Engineer: The target is an SCP2 domain-containing protein from Alcaligenaceae: MIDIQESLAQLPERFNKKLYFVQHAKRLNTRFLLVSGDASYRIQILEGKVAAVQTGPFIMGEWDFCIRADEDTWQIFWSPAPPPGYHDVMALSKARRMSIQGNIYPFMSNLLYFKELLSTVRHPGATK

The starting binder is a nanobody: QVQLVESGGGLVQAGGSLRLSCAASESTRTFIFMGWFRQAPGPEREFVATIFDDGEETYYRNSVKGRFTISRDNAKNTVYLQMNNMKPEDTAVYYCAAYGESDGGGSDDVMYWGQGTQVTVSS

Here is the predicted structure of the unmutated complex.
């Protein structure tokens, strides 16, 4: 079990040093929600870097899209060796255990970027 | 080995229509989704539309909602993009995409790409 809030708060430090992904997404500017059960987190991307991570709730906030699942789905997804089908956001979406809602253009146009961003939440030494 | 074959591109006047099709090799193969991306002059390939393997769940880029319709023929493992009321900004190379398990007995899902078909909308 990971502390989701603490792990997401570490994204600027841990993800922004992945220069290949940052450099290939210099035109990416978006805000999205990550929703884990009743908890929500807004993540702002500016020029391919994680610029802010804010904990909800958000009453009048703005974002382009959200990625929603219950907490146990996120915990399995972020475990060191997730079962087949839990390792991938699109597989979870097909299984209706995760949903991607709103203006999904930034997400779908940068699918590999967001897969790497989300995988950064996993602890060091997680199985590849 | 998965191969995607696109067809239906061409030149159309603004307000006109085109229908793209994309056939996947291994006609019984199930992908998580198939869809269309496009690349206008510039560096980025843009999401246009996807359809999941159940044929019902679809997603669209906001600027094409109401004008473009993605559909699927499950028997032929073929996806279509009906493009109506086309605009000059729709001019791009359109790429078919399929997302699912790797041919090599994969640990990760992968994106397969077609070679692209040119769509040009004259004003």
């Amino acid at each position: 079990m990971i502390d989701i809030q603490e792990s997401l708060a570490q994204l600027p430090e841990r993800f922004n040093k992945k220069l290949y992904f940052v450099q290939h997404a210099k035109r990416l500017n978006t805000r999205f929600l990550l929703v884990s059960g009743d908890a929500s987190y807004r993540i702002q991307i500016l020029e391919g870097k994680v610029a802010a991570v804010q904990t909800g709730p958000f009453i009048m906030g703005e974002w382009d899209f959200c990625i929603r699942a219950d907490e146990d789905t996120w915990q399995i997804f972020w475990s060191p060796a997730p079962p087949p089908g839990y390792h991938d956001v699109m597989a979870l979406s097909k299984a209706r255990r995760m949903s991607i809602q709103g203006n999904i253009y930034p997400f779908m146009s940068n699918l590999l970027y967001f897969k790497e961003l989300l995988s950064t939440v996993r602890h060091p030494g997680a199985t590849k | 080995q998965v191969q995607l074959v696109e067809s239906g591109g061409g030149l159309v006047q603004a307000g006109g229509s085109l229908r793209l099709s994309c056939a996947a090799s291994e006609s019984t193969r199930t992908f998580i989704f198939m869809g269309w991306f496009r690349q206008a002059p510039g560096p980025e390939r843009e999401f246009v539309a996807t359809i999941f393997d159940d044929g019902e769940e679809t997603y669209y880029r906001n600027s094409v909602k109401g004008r473009f319709t993605i559909s699927r023929d499950n028997a032929k493992n073929t996806v279509y993009l009906q493009m109506n009321n086309m605009k000059p900004e729709d001019t791009a190379v359109y790429y078919c995409a399929a997302y699912g398990e790797s041919d090599g007995g994969g640990s990760d899902d992968v994106m397969y790409w077609g070679q692209g078909t040119q769509v040009t909308v004259s004003s």

How does it sit on the target?

Analyst: It has no reliably predicted placement. Every structure and binding outcome here comes from computation, with nothing measured. Mutations are always in the binder, and numbering runs sequentially along each chain, without an antibody scheme.

Engineer: What does Phe33Met/Asp53Ser/Asp108Ser do to predicted binding?

Analyst: Predicted binding becomes weaker. The variant removes an aromatic ring from CDR1 and negative charges from CDR2 and CDR3. Neither design docks convincingly, so contacts cannot explain the drop. The start remains the working design.

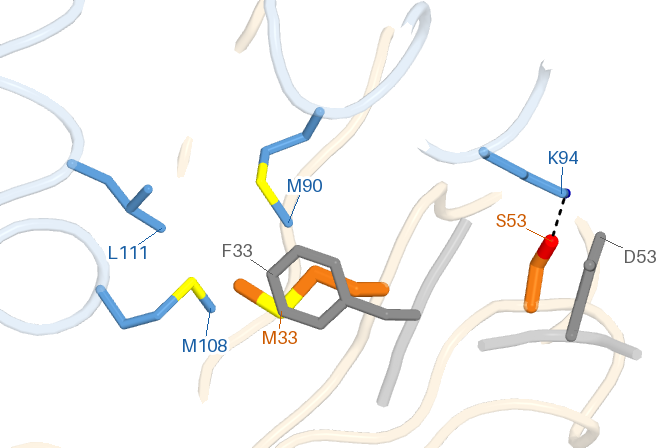
Phe33Met and Asp53Ser near target Met90, Lys94, Met108 and Leu111, with old side chains gray, new ones orange and target residues blue. Each close-up shows one of several predicted models, with close polar atoms joined by dashes; the text follows the consensus of the predictions, so the two can differ.

Engineer: Is Asp54Asn/Gly106Tyr likely to gain or lose affinity?

Analyst: It is predicted to gain a great deal, and becomes the working design. The binder now has a credible pose, yet neither Asn54 in CDR2 nor Tyr106 in CDR3 steadily touches the target. Replacing a flexible glycine might restrict CDR3's shape, but neither mutation can be credited separately.

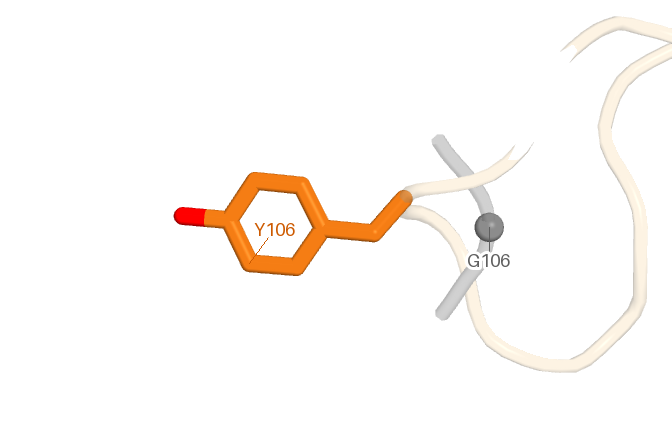
Gly106Tyr, with the old binder overlaid on the new pose and no target residue close enough to draw.

Engineer: Is Ile32Leu/Ser107Gly/Asp109Tyr predicted to bind more strongly?

Analyst: No, its predicted binding is weaker. In CDR1, Leu32 keeps target Met90 but trades Ala91 for Lys94. In CDR3, Gly107 gains a backbone hydrogen bond to target His87. Tyr109 gives up the aspartate's hydrogen bond to His87, but also removes a negative charge near target Asp88 and lies against Asp88 and Ala91. The binder's Phe52 loses target Ser93. These mixed changes single out no cause.

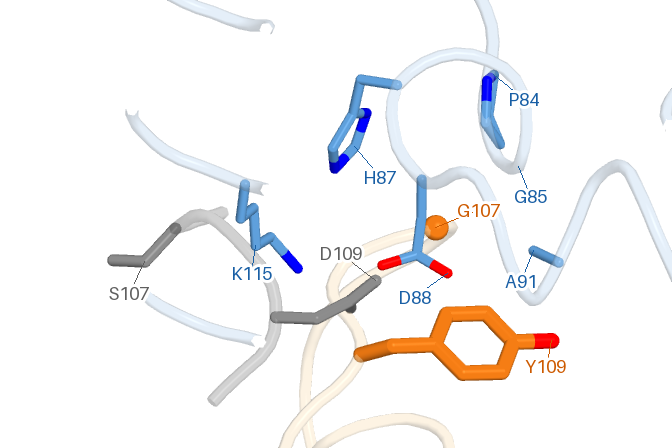
Asp109Tyr and Ser107Gly near target His87, Asp88, Ala91 and Lys115.

Engineer: Is Phe52Gly/Tyr99Phe expected to be a poorer binder than the working design?

Analyst: Yes, it is predicted to be far poorer, with no dependable pose. Phe52 in CDR2 rests on target Met90, Ser93 and Lys94, along a helix. Tyr99 in CDR3 packs against target Asp88, Met90 and Leu111 and hydrogen-bonds to Asp88. Glycine removes the former's ring and phenylalanine the latter's hydroxyl, and either loss could matter.

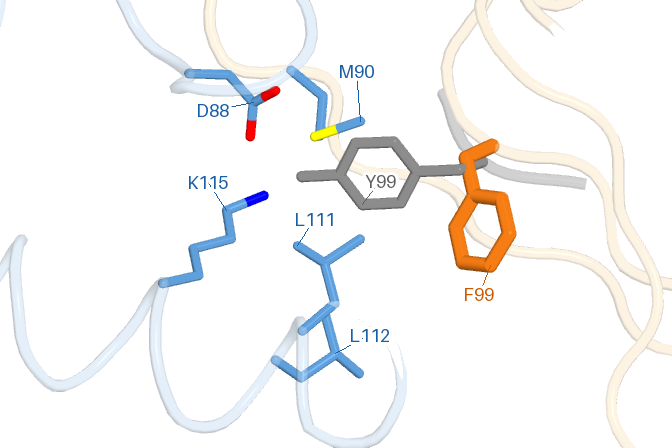
Tyr99Phe overlaid on the earlier pose, near target Asp88, Met90 and Leu111.

Engineer: After Ile32Leu/Tyr99Ile, how well is it predicted to bind?

Analyst: Probably much less well, and its placement becomes uncertain. Ile32 sits against target Met90 and Ala91, and leucine changes its branching. An earlier Leu32 variant still docks, which casts more suspicion on Ile99: it has neither tyrosine's flat ring nor a hydroxyl for target Asp88.

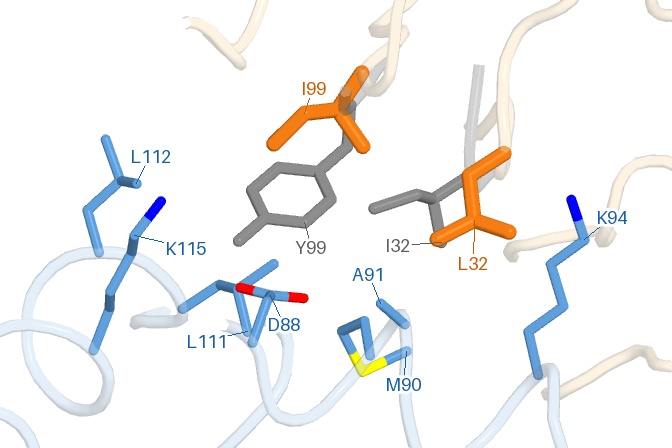
Tyr99Ile and Ile32Leu overlaid on the earlier pose, near target Asp88, Met90, Ala91 and Leu111.

Engineer: What consequence does Glu56Leu/Asp108Leu have?

Analyst: Binding weakens in the prediction. Glu56 in CDR2 grazes target Arg96, and Asp108 lies against target Lys115. Neither leucine holds a contact, and the binder's Asp109 loses its backbone hydrogen bond to Lys115. Acids plausibly suit these positively charged neighbors better than hydrocarbon does.

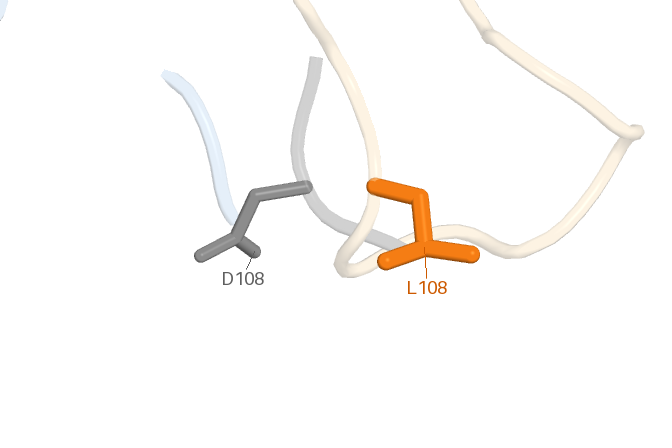
Asp108Leu, with the old binder overlaid on the new pose and no target residue within drawing range.

Engineer: Should Ile32Gly/Thr50Glu/Phe52Leu gain or lose predicted affinity?

Analyst: It is expected to lose heavily, and no clear pose survives. Positions 32 and 52 both cover target Met90, and both shrink. Thr50 in CDR2 only brushes target Met108, so glutamate would bring a charge toward a nonpolar side chain. Any of these could contribute.

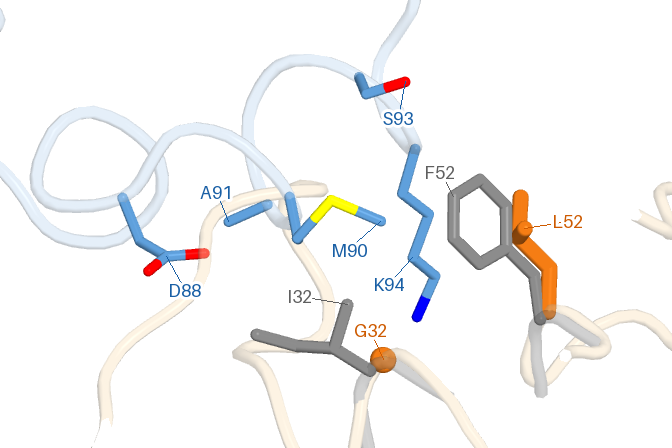
Ile32Gly and Phe52Leu overlaid on the earlier pose, near target Met90, Ala91, Ser93 and Lys94.

Engineer: Is Asp53Leu/Tyr99Asp predicted to bind more strongly?

Analyst: No, it is predicted to bind far more weakly, without a trustworthy placement. Leucine cannot form Asp53's salt bridge with target Lys94. Aspartate at 99 removes the ring and would put a negative charge beside target Asp88, where repulsion is likely.

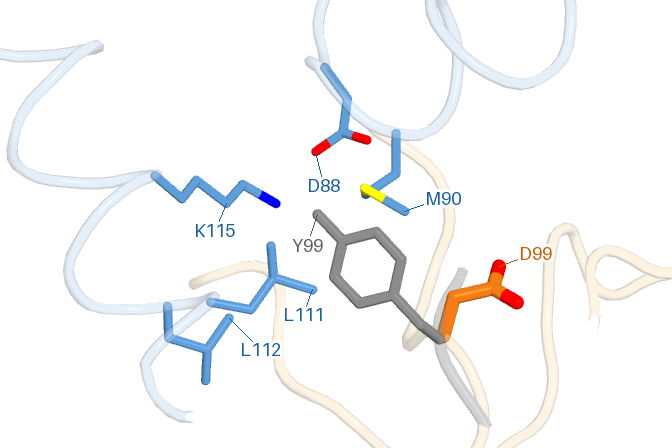
Tyr99Asp overlaid on the earlier pose, near target Asp88, Met90 and Leu111.

Engineer: Is Glu101Tyr/Asp108Val modelled as a poorer binder?

Analyst: Yes, much poorer by prediction, and the pose is unresolved. Glu101 in CDR3 has no lasting target contact to lose, while valine removes the acid beside target Lys115. That fits the earlier declines with serine and leucine at 108, though each comes with other mutations.

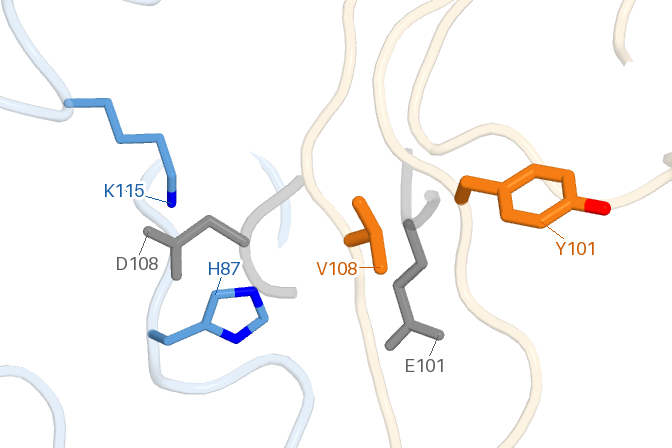
Glu101Tyr and Asp108Val near target His87 and Lys115.

Engineer: How well is it expected to bind after Ile32Tyr/Phe33Ile?

Analyst: Probably far worse, with no settled position on the target. Phe33 spans target Met90, Met108 and Leu111, a hydrophobic patch between helices. Isoleucine may cover it poorly, while the bulkier Tyr32 may crowd target Met90 and Ala91.

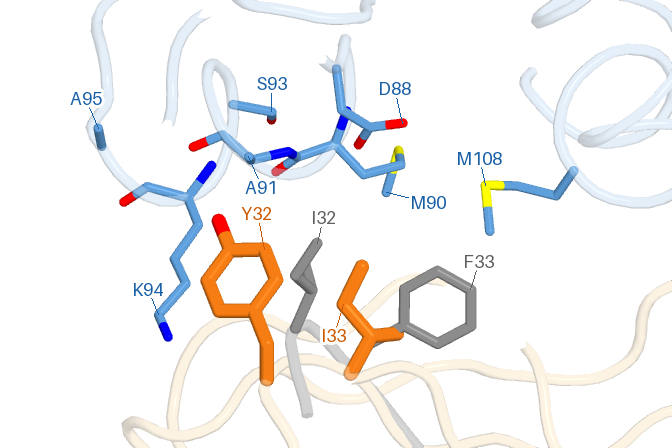
Ile32Tyr and Phe33Ile overlaid on the earlier pose, near target Met90, Ala91 and Met108.

Engineer: What effect does Glu57Leu/Val110Ser have?

Analyst: Predicted binding becomes stronger, making this the working design. In CDR2, Glu57 only skims target Ser93, whereas Leu57 packs against it, perhaps because an uncharged side chain is easier to bury. Position 110 in CDR3 makes no consistent contact either way. Target Lys115 gains a hydrogen bond from the binder's Tyr99, plus packing and a salt bridge from Asp109. Meanwhile, Phe52 loses target Ser93 and Asp109 loses its hydrogen bond to target His87. Either mutation could drive the gain.

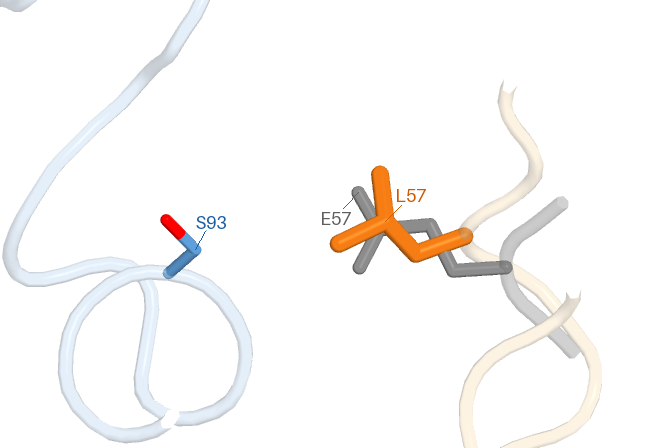
Glu57Leu beside target Ser93.

Engineer: Is Phe33Leu/Asp109Tyr likely to gain or lose affinity?

Analyst: Predicted affinity holds about level, so the working design stays. Leu33 only just reaches the patch Phe33 covers. Tyr109 trades target Lys115 for packing on His87, Asp88 and Ala91, removing the like-charge pairing with Asp88. The binder's Asp108 takes up a salt bridge to Lys115, and its Thr50 and Tyr59 settle against target Met108. However, Ile32 loses target Met90, and Glu56 loses a salt bridge it has in the working design, to target Arg96. Gains and losses may cancel.

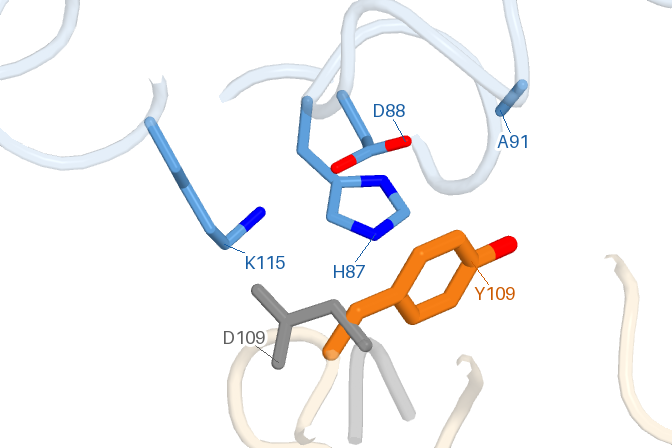
Asp109Tyr near target His87, Asp88, Ala91 and Lys115.

Engineer: Is Phe33Gly/Tyr99Arg/Asp109Glu predicted to bind more strongly?

Analyst: No, its computed binding is far weaker, and it fails to dock reliably. Glycine would leave the hydrophobic patch bare. Arg99 might pair with target Asp88, but it lacks the ring and brings positive charge near target Lys115. Glu109 keeps its charge with a longer reach, so the lost rings are the likelier causes.

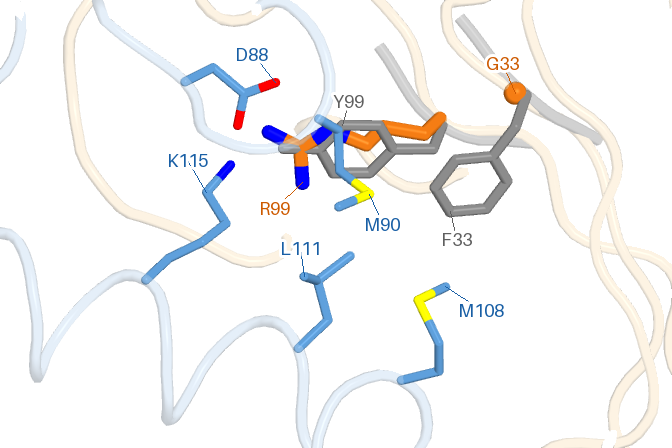
Tyr99Arg and Phe33Gly overlaid on the earlier pose, near target Asp88, Met90, Met108 and Lys115.

Engineer: Is Phe33Trp/Asp53Tyr/Tyr99Ile poorer than the working design?

Analyst: Yes, the prediction is far poorer, with no credible pose. Tyr53 gives up the salt bridge to target Lys94, and Ile99 cannot make tyrosine's hydrogen bonds to target Asp88 and Lys115. Tryptophan may be too large at 33, but these companions obscure its effect.

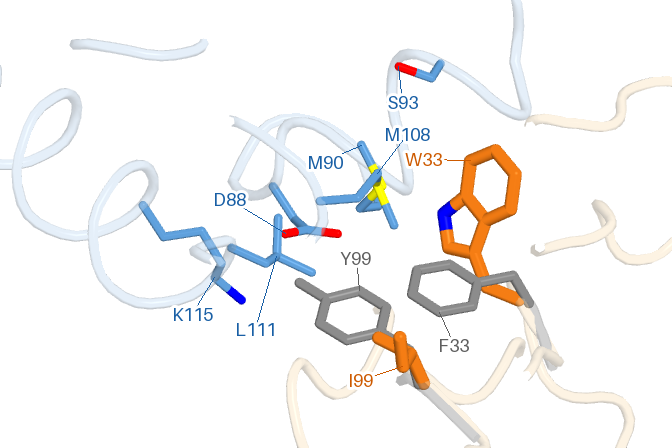
Tyr99Ile and Phe33Trp overlaid on the earlier pose, near target Asp88, Met90, Met108 and Leu111.

Engineer: After Asn54Pro/Glu56Lys, how well is it predicted to bind?

Analyst: Probably much less well. Asn54 lightly touches target Lys94 and Arg96, while proline makes no stable contact and may distort CDR2. Lys56 merely grazes Arg96, replacing glutamate's salt bridge with a like charge. This basic edge of the target seems to prefer acids.

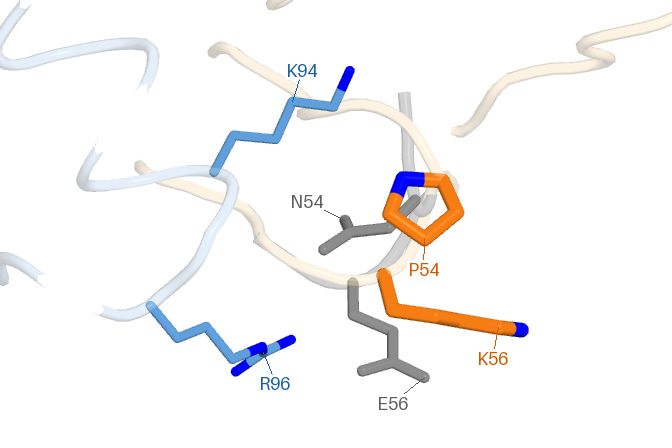
Glu56Lys and Asn54Pro near target Lys94 and Arg96.

Engineer: What does Phe33Tyr/Tyr106Lys do to binding?

Analyst: Modelled binding becomes far weaker, and the pose is no longer dependable. Tyr33 would bring a polar hydroxyl toward target Met90, Met108 and Leu111. Tyr106 has only a glancing contact with target His87, so any harm from lysine may come through loop shape or charge.

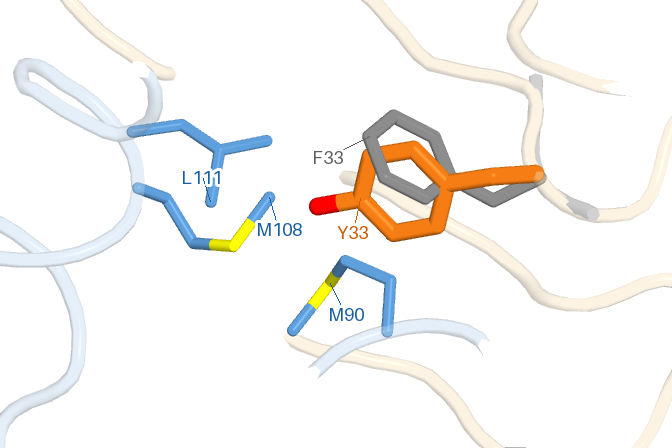
Phe33Tyr overlaid on the earlier pose, near target Met90, Met108 and Leu111.

Engineer: Is Asn54Asp/Glu101Tyr/Asp109Tyr likely to gain or lose affinity?

Analyst: It is expected to gain, and becomes the working design. The restored Asp54 forms a salt bridge with target Arg96 as Glu56 loses its own. Tyr109 leaves target Lys115 for His87 and Asp88, again removing an acid from beside an acid. Tyr101, like the glutamate, holds no contact. The binder's Leu57 now also meets target Arg96, and Tyr106 meets target Pro84. Tyr109 has appeared in variants predicted to be weaker, comparable and stronger, so the credit belongs to the combination.

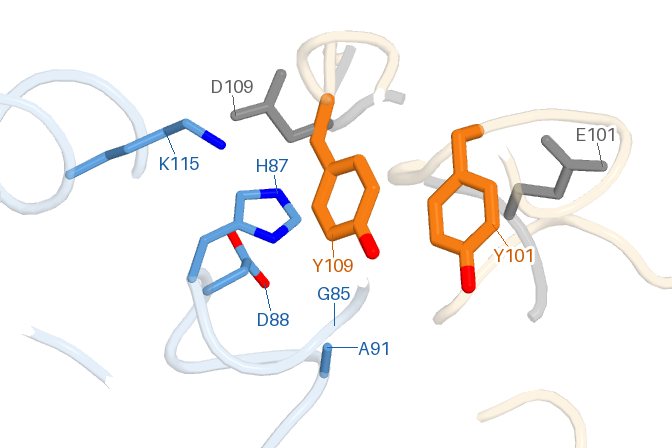
Asp109Tyr and Glu101Tyr near target His87, Asp88, Ala91 and Lys115.

Engineer: Which design is best overall?

Analyst: That one, which has a confidently modelled interface and is predicted to bind far better than the start. With position 54 back to aspartate, its net change is Glu57Leu/Glu101Tyr/Gly106Tyr/Asp109Tyr/Val110Ser.

Its sequence is: QVQLVESGGGLVQAGGSLRLSCAASESTRTFIFMGWFRQAPGPEREFVATIFDDGELTYYRNSVKGRFTISRDNAKNTVYLQMNNMKPEDTAVYYCAAYGYSDGGYSDYSMYWGQGTQVTVSS

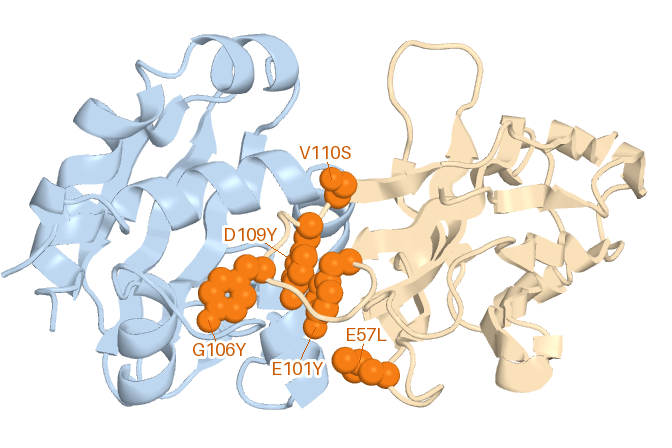
The whole final complex, with the target pale blue, the binder pale orange and side chains that differ from the start as orange spheres.

Engineer: What does this target want from a binder?

Analyst: The predictions favor hydrophobic cover centered on target Met90, supplied by the binder's Ile32, Phe33, Phe52 and Tyr99. Tyrosine appears to suit 99 because it combines packing with hydrogen bonds to target Asp88 and Lys115, and every variant replacing it falls sharply. Phenylalanine is favored at 33, though leucine is tolerated alongside Tyr109.

Around that core, they favor acids at 53 and 54 for target Lys94 and Arg96, aspartate at 108, and leucine at 57 against target Ser93. Tyrosines at 106 and 109 cover the target loop holding Pro84, His87 and Asp88. The framework contributes too, although no variant tests it: Phe47 lies against target Ile104, Tyr105, Met108 and Ser109, with Glu46 and Arg61 also on Tyr105, and Pro43 and Glu44 on target Arg27.

The predictions argue against stripping side chains from the core, adding charge to it, or facing target Arg96 with a positive residue. Since every variant combines mutations, each single-position preference remains an inference.